# A helical minibinder against a CheW-like domain

The binder covers a surface made of the target's N-terminal helix, the long loop after it and several neighbouring strands. The target is a CheW-like domain-containing protein from Undibacterium, possibly just one domain of it, and the binder has 73 residues, mostly in two helices.

Target sequence: MNNFAAPTDNASSANRQILNELRDEFDLSFSQQAGAGSEQAENFLVLKIAGDPYALRVSEISGLYADRAITALPSPVPELIGLSGFRGQVTPVYDLASLLGYPRAAKPKWIAALRHAAPVALAFEEFHIHLSITAQQITGLEKDSHLHDAIQTEGAVFPIIELHSVLKEIQQRADTARTIKER

Starting binder: MSEEEKEKLEKELSELIREANEIFEKHLERLRRFAEEHGDEELYEALRNYAIQKQFERVQELMELRKEIEKSQ

The predicted pose of the binder on its target:
């Protein structure tokens, strides 16, 4: 049974070929000899919030998901979009743009589940690039509440979002909302 | 394994991650050109989203391996 000699020129066949090429080239990158002497690098995701680039540390993220459904949830916390499920856990999803002071994202396509003791995730509109960065490429900024450092590359600067600072703010807002309701 | 050998292996893993990210960028550009030549933006978006998620998973796996090397006594 199998049968797969289906011909033809269809989008499914082209999709499979592209995916196979990506897998083969990705696997080949692991067989190439690594350069010696490089400093330990840290890995980042660069995303766009309201058209501006920002970086997140991969080490603080447990999963990255596209087009995942979010069940809306009424809440006194305006940045909370709702709930979604990741690896069997019901997880609150917050709008990253609004946590940074921008208007709420109209159509967040991406969700980053955070590596944190309690389940929590951040939604955002646009992914840009993966980066691997050494300490020499990270410079300090005049502090903002959530932006303390930036990645300096040859042609661009990417402020790094301090996820621990964002999580503290989320927790404080949630605690305040519970205390007010208990009265 | 000696502390010196652990440090060398950790540096090699970090370089492999960096190289994987560079190769991934080339793959995305090839997908973009393919989509432009064939006029299929929905296909490009789906493949781009899939590739991004798989690259994140791959980098995460390498970072976990690096952590395991650091923990080994």
């Amino acid at each position: 049974m199998n049968n797969f000699a289906a011909p033809t020129d269809n989008a499914s066949s082209a999709n499979r070929q592209i995916l196979n090429e990506l897998r083969d080239e990705f696997d080949l990158s692991f067989s190439q000899q690594a350069g010696a002497g490089s400093e330990q690098a840290e890995n980042f995701l660069v995303l766009k919030i309201a058209g501006d680039p920002y970086a997140l540390r991969v080490s603080e993220i447990s999963g990255l998901y596209a087009d995942r459904a979010i069940t809306a949830l009424p809440s006194p916390v305006p940045e909370l979009i709702g709930l979604s499920g990741f690896r069997g856990q019901v997880t609150p999803v917050y709008d990253l743009a609004s946590l940074l002071g921008y208007p709420r994202a109209a159509k967040p396509k991406w969700i980053a589940a955070l590596r944190h003791a309690a389940p929590v995730a951040l939604a955002f509109e646009e992914f840009h690039i993966h980066l691997s960065i050494t300490a020499q490429q990270i410079t300090g900024l005049e502090k903002d509440s959530h932006l303390h450092d930036a990645i300096q590359t040859e042609g661009a600067v990417f402020p790094i979002i301090e996820l621990h600072s964002v999580l503290k703010e989320i927790q404080q807002r949630a605690d305040t909302a519970r205390t007010i309701k208990e009265r | 394994m000696s502390e010196e050998e652990k440090e060398k292996l950790e540096k090699e893993l970090s370089e492999l991650i960096r190289e994987a990210n560079e190769i991934f960028e080339k793959h995305l550009e090839r997908l973009r050109r393919f989509a432009e030549e064939h006029g299929d933006e929905e296909l490009y978006e789906a493949l781009r989203n899939y590739a991004i998620q798989k690259q994140f998973e791959r980098v995460q796996e390498l970072m976990e391996l690096r952590k395991e090397i650091e923990k080994s006594q």

All structures and binding effects here are model predictions, and experiments might show something different. The starting design has no reliable pose. Each variant is built on the running best and compared with it, and substituted residues always belong to the binder.

## The two helices and the patch around target Leu64

Variant 1 changes Glu19 to Gln and Phe34 to Trp in helix 1, and Glu45 to Arg and Gln55 to His in helix 2. Together they are predicted to stabilize the complex, and all are kept. A pose emerges, with Trp34 against target Asn15 and Leu19, His55 against His130, and Gln19 hydrogen-bonded to the Ala34 backbone. Arg45 lies near target Lys109, a potentially repulsive pairing, so not every substitution need be helping.

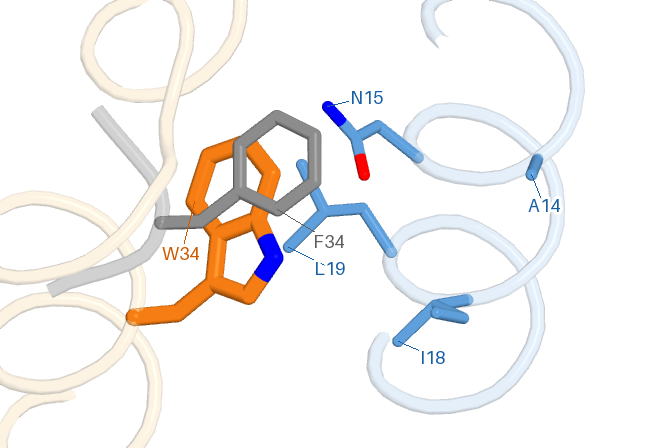
Phe34 to Trp beside target Asn15, Ile18 and Leu19, with the old side chain gray, the new one orange and target residues blue. These views use one predicted model apiece and draw its polar contacts as dashes; only those that persist from model to model count as bonds in the text.

Variant 2 takes Phe56 to Leu in helix 2, and predicted affinity decreases sharply. The ring packs against target Leu45, Val58 and Ile61 through Leu64, and with leucine no reliable pose remains. This largely nonpolar patch probably needs more than a smaller aliphatic group can offer.

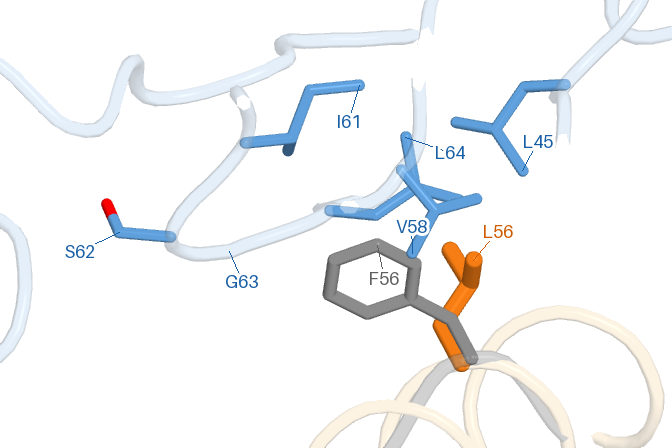
Phe56 to Leu, laid onto the earlier pose, with target Leu45, Val58, Ile61 and Leu64.

Leu47 to Ala, also in helix 2, is predicted to strengthen binding, making variant 3 the running best. Leucine touches target Leu19 and Arg23, whereas alanine keeps only Leu19. Elsewhere, binder Trp34 gains target Ile18 and Asn21 gains His130, although Phe24 loses Phe127. The smaller side chain may let the helices settle more comfortably.

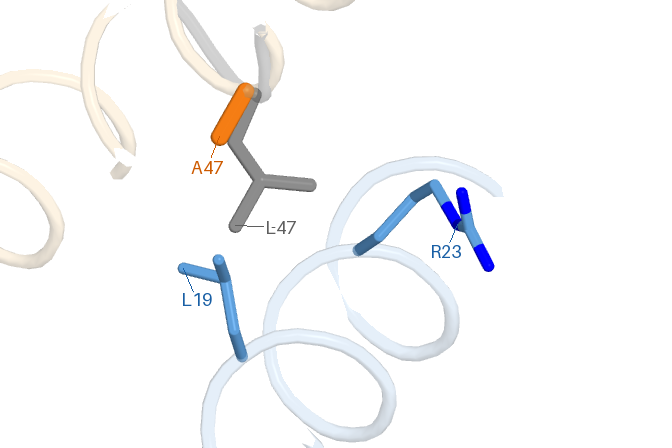
Leu47 to Ala beside target Leu19 and Arg23.

Variant 4, Phe56 to Val, is predicted to destabilize the complex severely. Valine touches target Leu45 and Leu64 but gives up Val58 and Ile61 through Gly63, and binder Gln60 loses its hydrogen bond to the Ser62 backbone. As with leucine, the side chain seems too small for the patch.

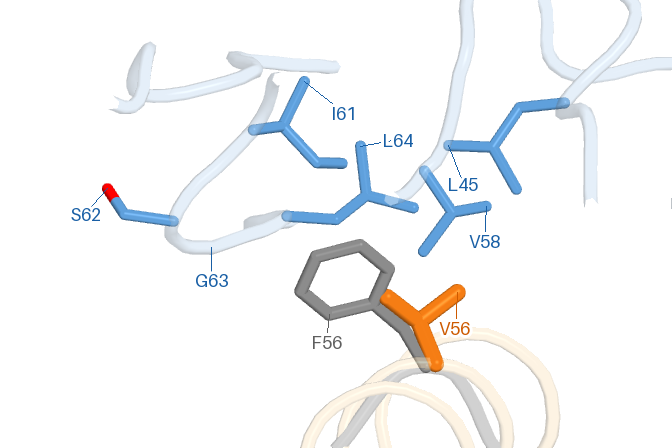
Phe56 to Val among target Leu45, Val58 and Ile61 through Leu64.

## Along the target's N-terminal helix and strands

With Lys54 to Arg and Gln60 to Ile, both in helix 2, variant 5 increases predicted affinity and becomes the running best. Arg54 keeps lysine's packing on target Phe26 and Phe30 and adds a salt bridge to Asp27. Ile60 replaces glutamine's hydrogen bonds to the backbone of target Ile61 and Ser62 with packing on those residues. Binder Phe56 also gains Phe127 and His130, and Arg45 no longer crowds Lys109. Either substitution could be responsible.

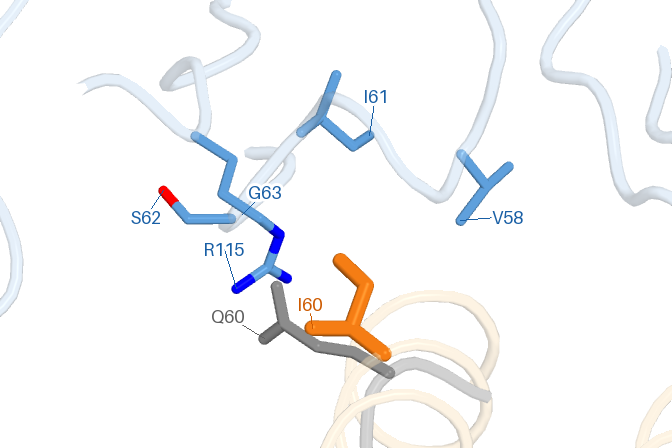
Gln60 to Ile near target Ile61, Ser62 and Gly63.

Variant 6, His38 to Thr in helix 1, leaves predicted affinity essentially unchanged and is not kept. Threonine still packs on target Asn15 but lacks histidine's hydrogen bond to it, which suggests that the bond matters little.

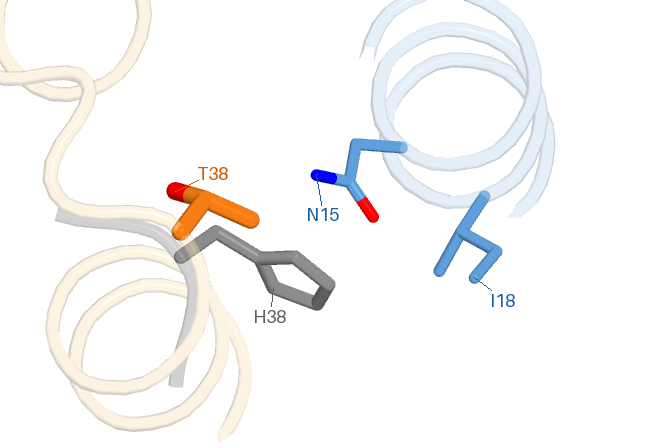
His38 to Thr beside target Asn15 and Ile18.

In variant 7, Arg48 to Met and Phe56 to Tyr in helix 2 are predicted to weaken binding greatly, and the pose becomes uncertain. Arg48 only grazes target Phe127 and His128, while Phe56 is enclosed by Leu45, Val58, Leu64, Phe127 and His130. Burying a hydroxyl there could be costly, but the methionine may contribute too.

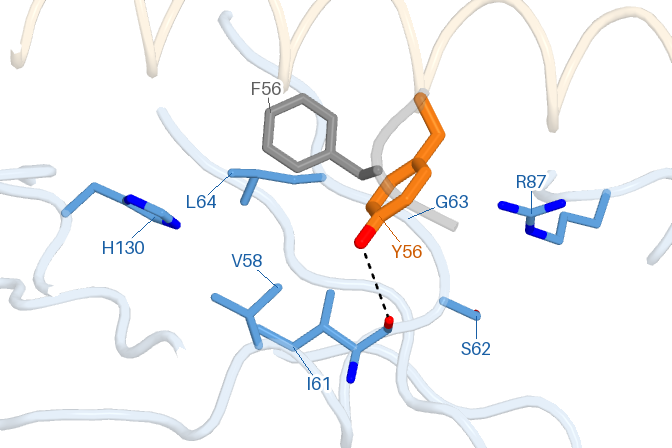
Phe56 to Tyr with target Val58, Leu64 and His130.

Variant 8 combines Ile17 to Val in helix 1 with Ala47 to Leu, Arg48 to Tyr and Arg58 to Lys in helix 2. Predicted affinity decreases steeply, with no dependable pose. Ile17 and Arg48 have only marginal contacts, but Arg58 packs on target Phe30 and hydrogen-bonds to its backbone and to Gln33, which lysine may not reproduce. Restoring Leu47 against target Leu19 also undoes a favorable change, so there are several suspects.

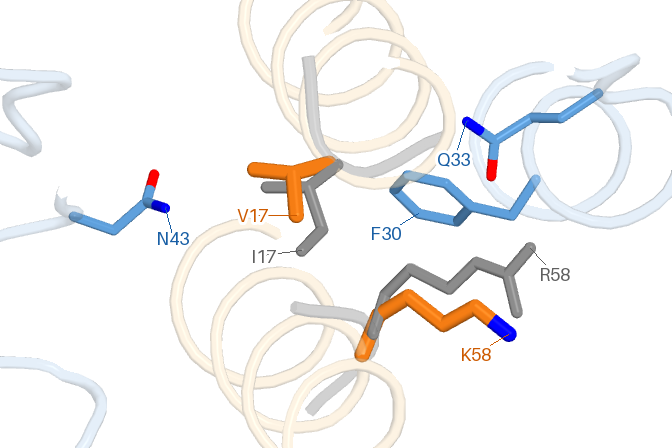
Arg58 to Lys and Ile17 to Val, laid onto the earlier pose, with target Phe30, Gln33 and Asn43.

## Around target Trp110 and the Ser38 loop

Gln53 to Lys in helix 2, variant 9, is predicted to destabilize the complex markedly. Glutamine packs on target Tyr65, Ala66 and Trp110 and hydrogen-bonds to the Ala66 backbone, while lysine merely brushes Leu64. A neutral amide, able to both donate and accept hydrogen bonds, appears to suit this strand better than a charged amine.

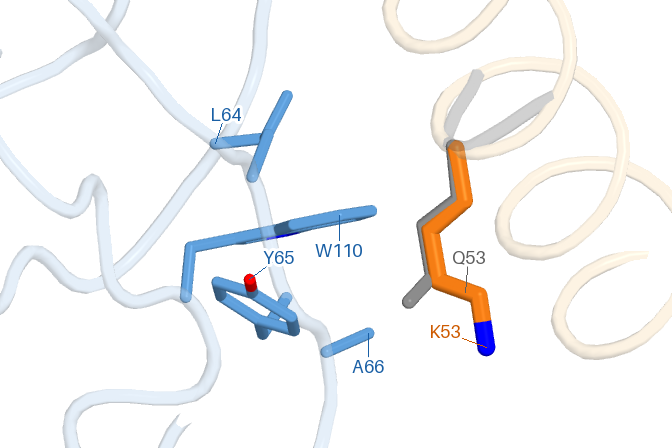
Gln53 to Lys near target Leu64, Tyr65, Ala66 and Trp110.

Variant 10 pairs Ser14 to Leu in helix 1 with Arg48 to Phe in helix 2, and is predicted to weaken binding substantially. No clear pose survives. Ser14 rests on target Gln40, in a polar loop that may not welcome leucine. Arg48 has now been replaced in several unfavorable variants, though never alone, and its slight contacts do not explain the losses.

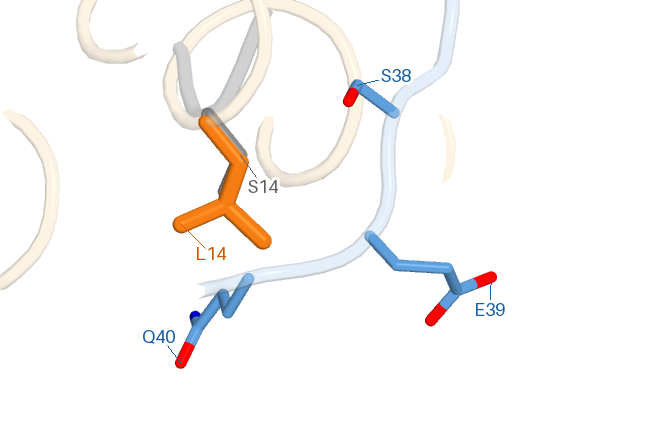
Ser14 to Leu, laid onto the earlier pose, beside target Ser38, Glu39 and Gln40.

Predicted affinity increases with Ser14 to Asn, and variant 11 becomes the running best. Where serine touches only target Gln40, asparagine packs along Ser38, Glu39 and Gln40 and hydrogen-bonds to the Ser38 backbone. Binder Glu15 gains Ala34, while Leu16 loses Gln33 and Gly35. The longer polar side chain probably grips the loop's exposed backbone better.

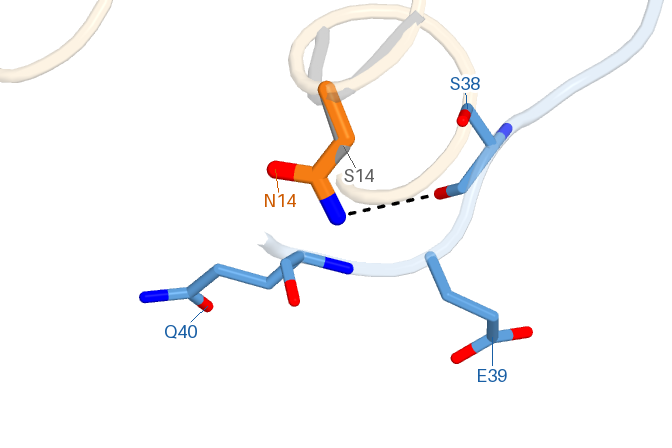
Ser14 to Asn beside target Ser38, Glu39 and Gln40.

Variant 12 carries Leu31 to Trp in helix 1, plus Ile52 to Leu, Phe56 to Tyr and Ile60 to Lys in helix 2. It is predicted to destabilize the complex greatly and cannot be placed with confidence. Leu31 scarcely reaches the target, but Ile52 packs on its Trp110 and Phe127, and Ile60 on its Ile61 and Ser62. With the Phe56 patch also disturbed, the loss cannot be assigned to one substitution.

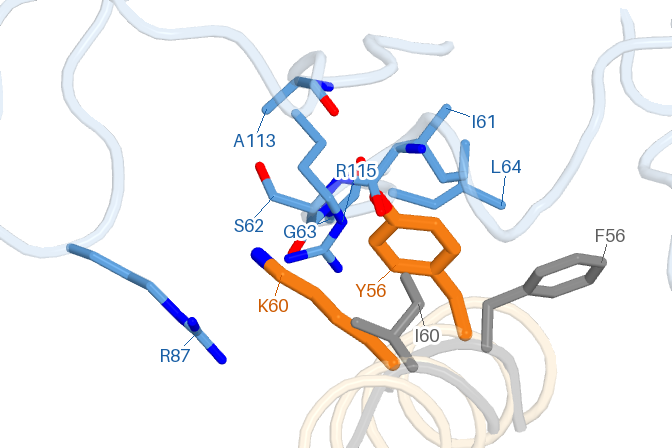
Phe56 to Tyr and Ile60 to Lys, laid onto the earlier pose, with target Ile61 through Leu64 and Arg115.

Tyr50 to Asn and Ile52 to Tyr, the helix 2 substitutions of variant 13, are predicted to weaken binding drastically, again leaving the pose unresolved. Tyr50 lies on target Arg23 and Asp27 and hydrogen-bonds to the aspartate, a reach asparagine probably lacks. A tyrosine at 52 may also crowd target Trp110 and Phe127.

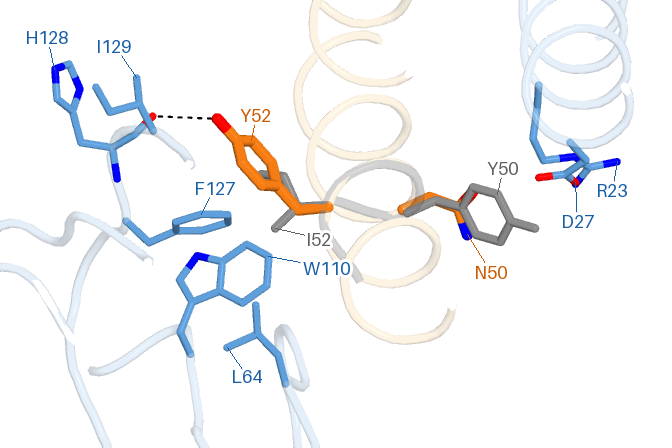
Ile52 to Tyr and Tyr50 to Asn with target Arg23, Asp27, Trp110 and Phe127.

## Target Lys109, Arg115 and the aromatic surfaces

Variant 14, with Asn49 to Ser and Lys67 to Arg in helix 2, is predicted to stabilize the complex and takes over as the running best. Ser49 trades asparagine's packing on target Ala66 and Trp110 for a hydrogen bond to Lys109. Lys67 only skims target Arg115, whereas Arg67 packs against it and hydrogen-bonds to the Ser59 backbone. Binder Phe24 also regains Phe127. These gains apparently outweigh having both Arg67 and Lys71 near the positive charge of Arg115.

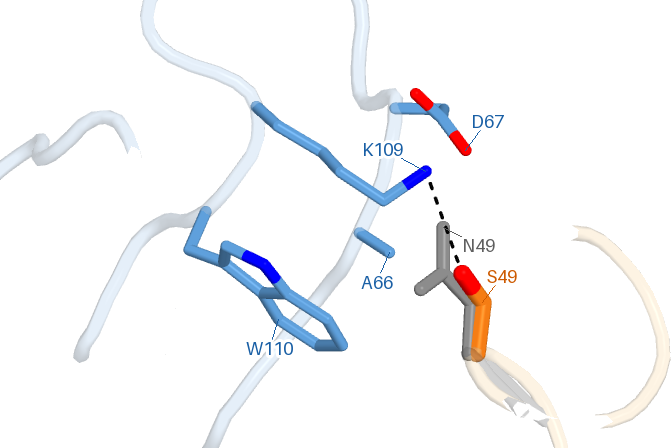
Asn49 to Ser near target Ala66, Lys109 and Trp110.

Val59 to Leu and Glu64 to Asp in helix 2 have no appreciable effect on predicted affinity, so variant 15 is set aside. Leucine packs on target Asn43 and Val58, where valine hardly reaches Val58, and aspartate preserves the salt bridge to Arg115. Lost packing by binder Phe24 and Met63 may offset any gain.

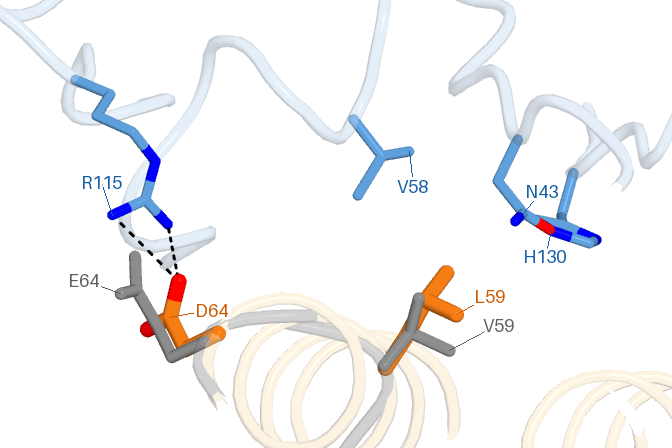
Val59 to Leu and Glu64 to Asp with target Asn43, Val58 and Arg115.

Variant 16 changes His27 to Gln and Arg30 to Leu in helix 1, Asp40 to Gly in the connecting loop, and Ile52 to Ala in helix 2. Predicted affinity decreases heavily, and no credible pose is found. Asp40 has no persistent target contact, but His27 packs on target Leu22 and Phe26, and Arg30 pairs with Glu25. Leucine cannot form that salt bridge, and Ala52 probably leaves a gap beside Trp110 and Phe127.

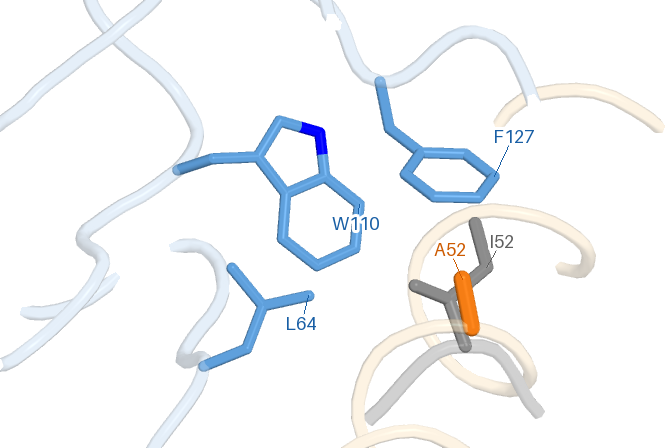
Ile52 to Ala, laid onto the earlier pose, with target Leu64, Trp110 and Phe127.

In variant 17, Asn14 to Ser and His27 to Tyr in helix 1 join Arg54 to Lys and Ile60 to Ala in helix 2. They are predicted to weaken binding considerably, and the pose is indeterminate. The variant undoes the favorable Asn14, replaces the arginine paired with target Asp27 and shrinks the side chain covering Ile61 through Gly63. Tyr27 might also crowd target Leu22 and Phe26, but these effects cannot be separated.

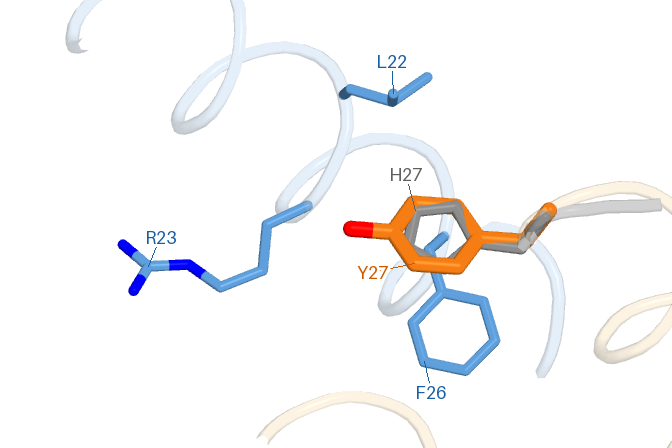
His27 to Tyr beside target Leu22, Arg23 and Phe26.

## The interface as a whole

Variant 14 is the best overall, with a confidently modelled interface and far stronger predicted binding than the start. It carries Asn14, Gln19, Trp34, Arg45, Ala47, Ser49, Arg54, His55, Ile60 and Arg67.

Final binder: MSEEEKEKLEKELNELIRQANEIFEKHLERLRRWAEEHGDEELYRAARSYAIQRHFERVIELMELRREIEKSQ

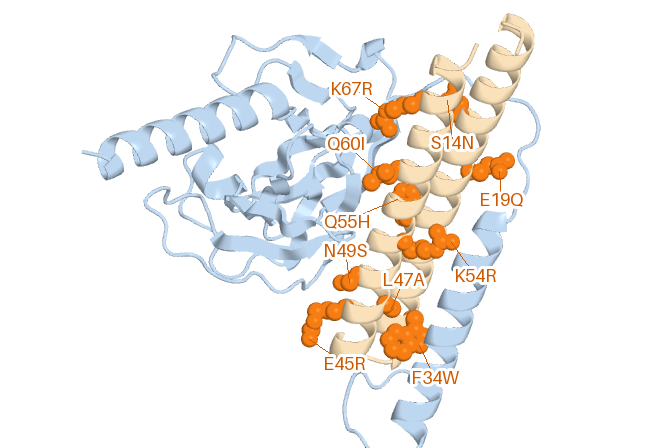
The final complex, with the target pale blue, the binder pale orange and side chains that differ from the start as orange spheres.

The clearest preferences come from single substitutions. The predictions favor phenylalanine at binder position 56 for the patch around target Leu45, Val58 and Leu64, and glutamine at 53 for the Ala66 strand. They also favor a small alanine at 47 against target Leu19, and asparagine at 14 for the Ser38 loop.

Grouped substitutions give more tentative support to nonpolar packing by binder Trp34, Ile52 and Ile60, to Tyr50 and Arg54 facing target Asp27, and to hydrogen bonds from binder Ser49 and Arg67. Positions 38, 59 and 64 appear tolerant of the changes tried. The predictions argue against a smaller aliphatic residue at 56, lysine at 53 and leucine at 47, and, less certainly, against tyrosine at 56 or replacing Ile52 or Arg48.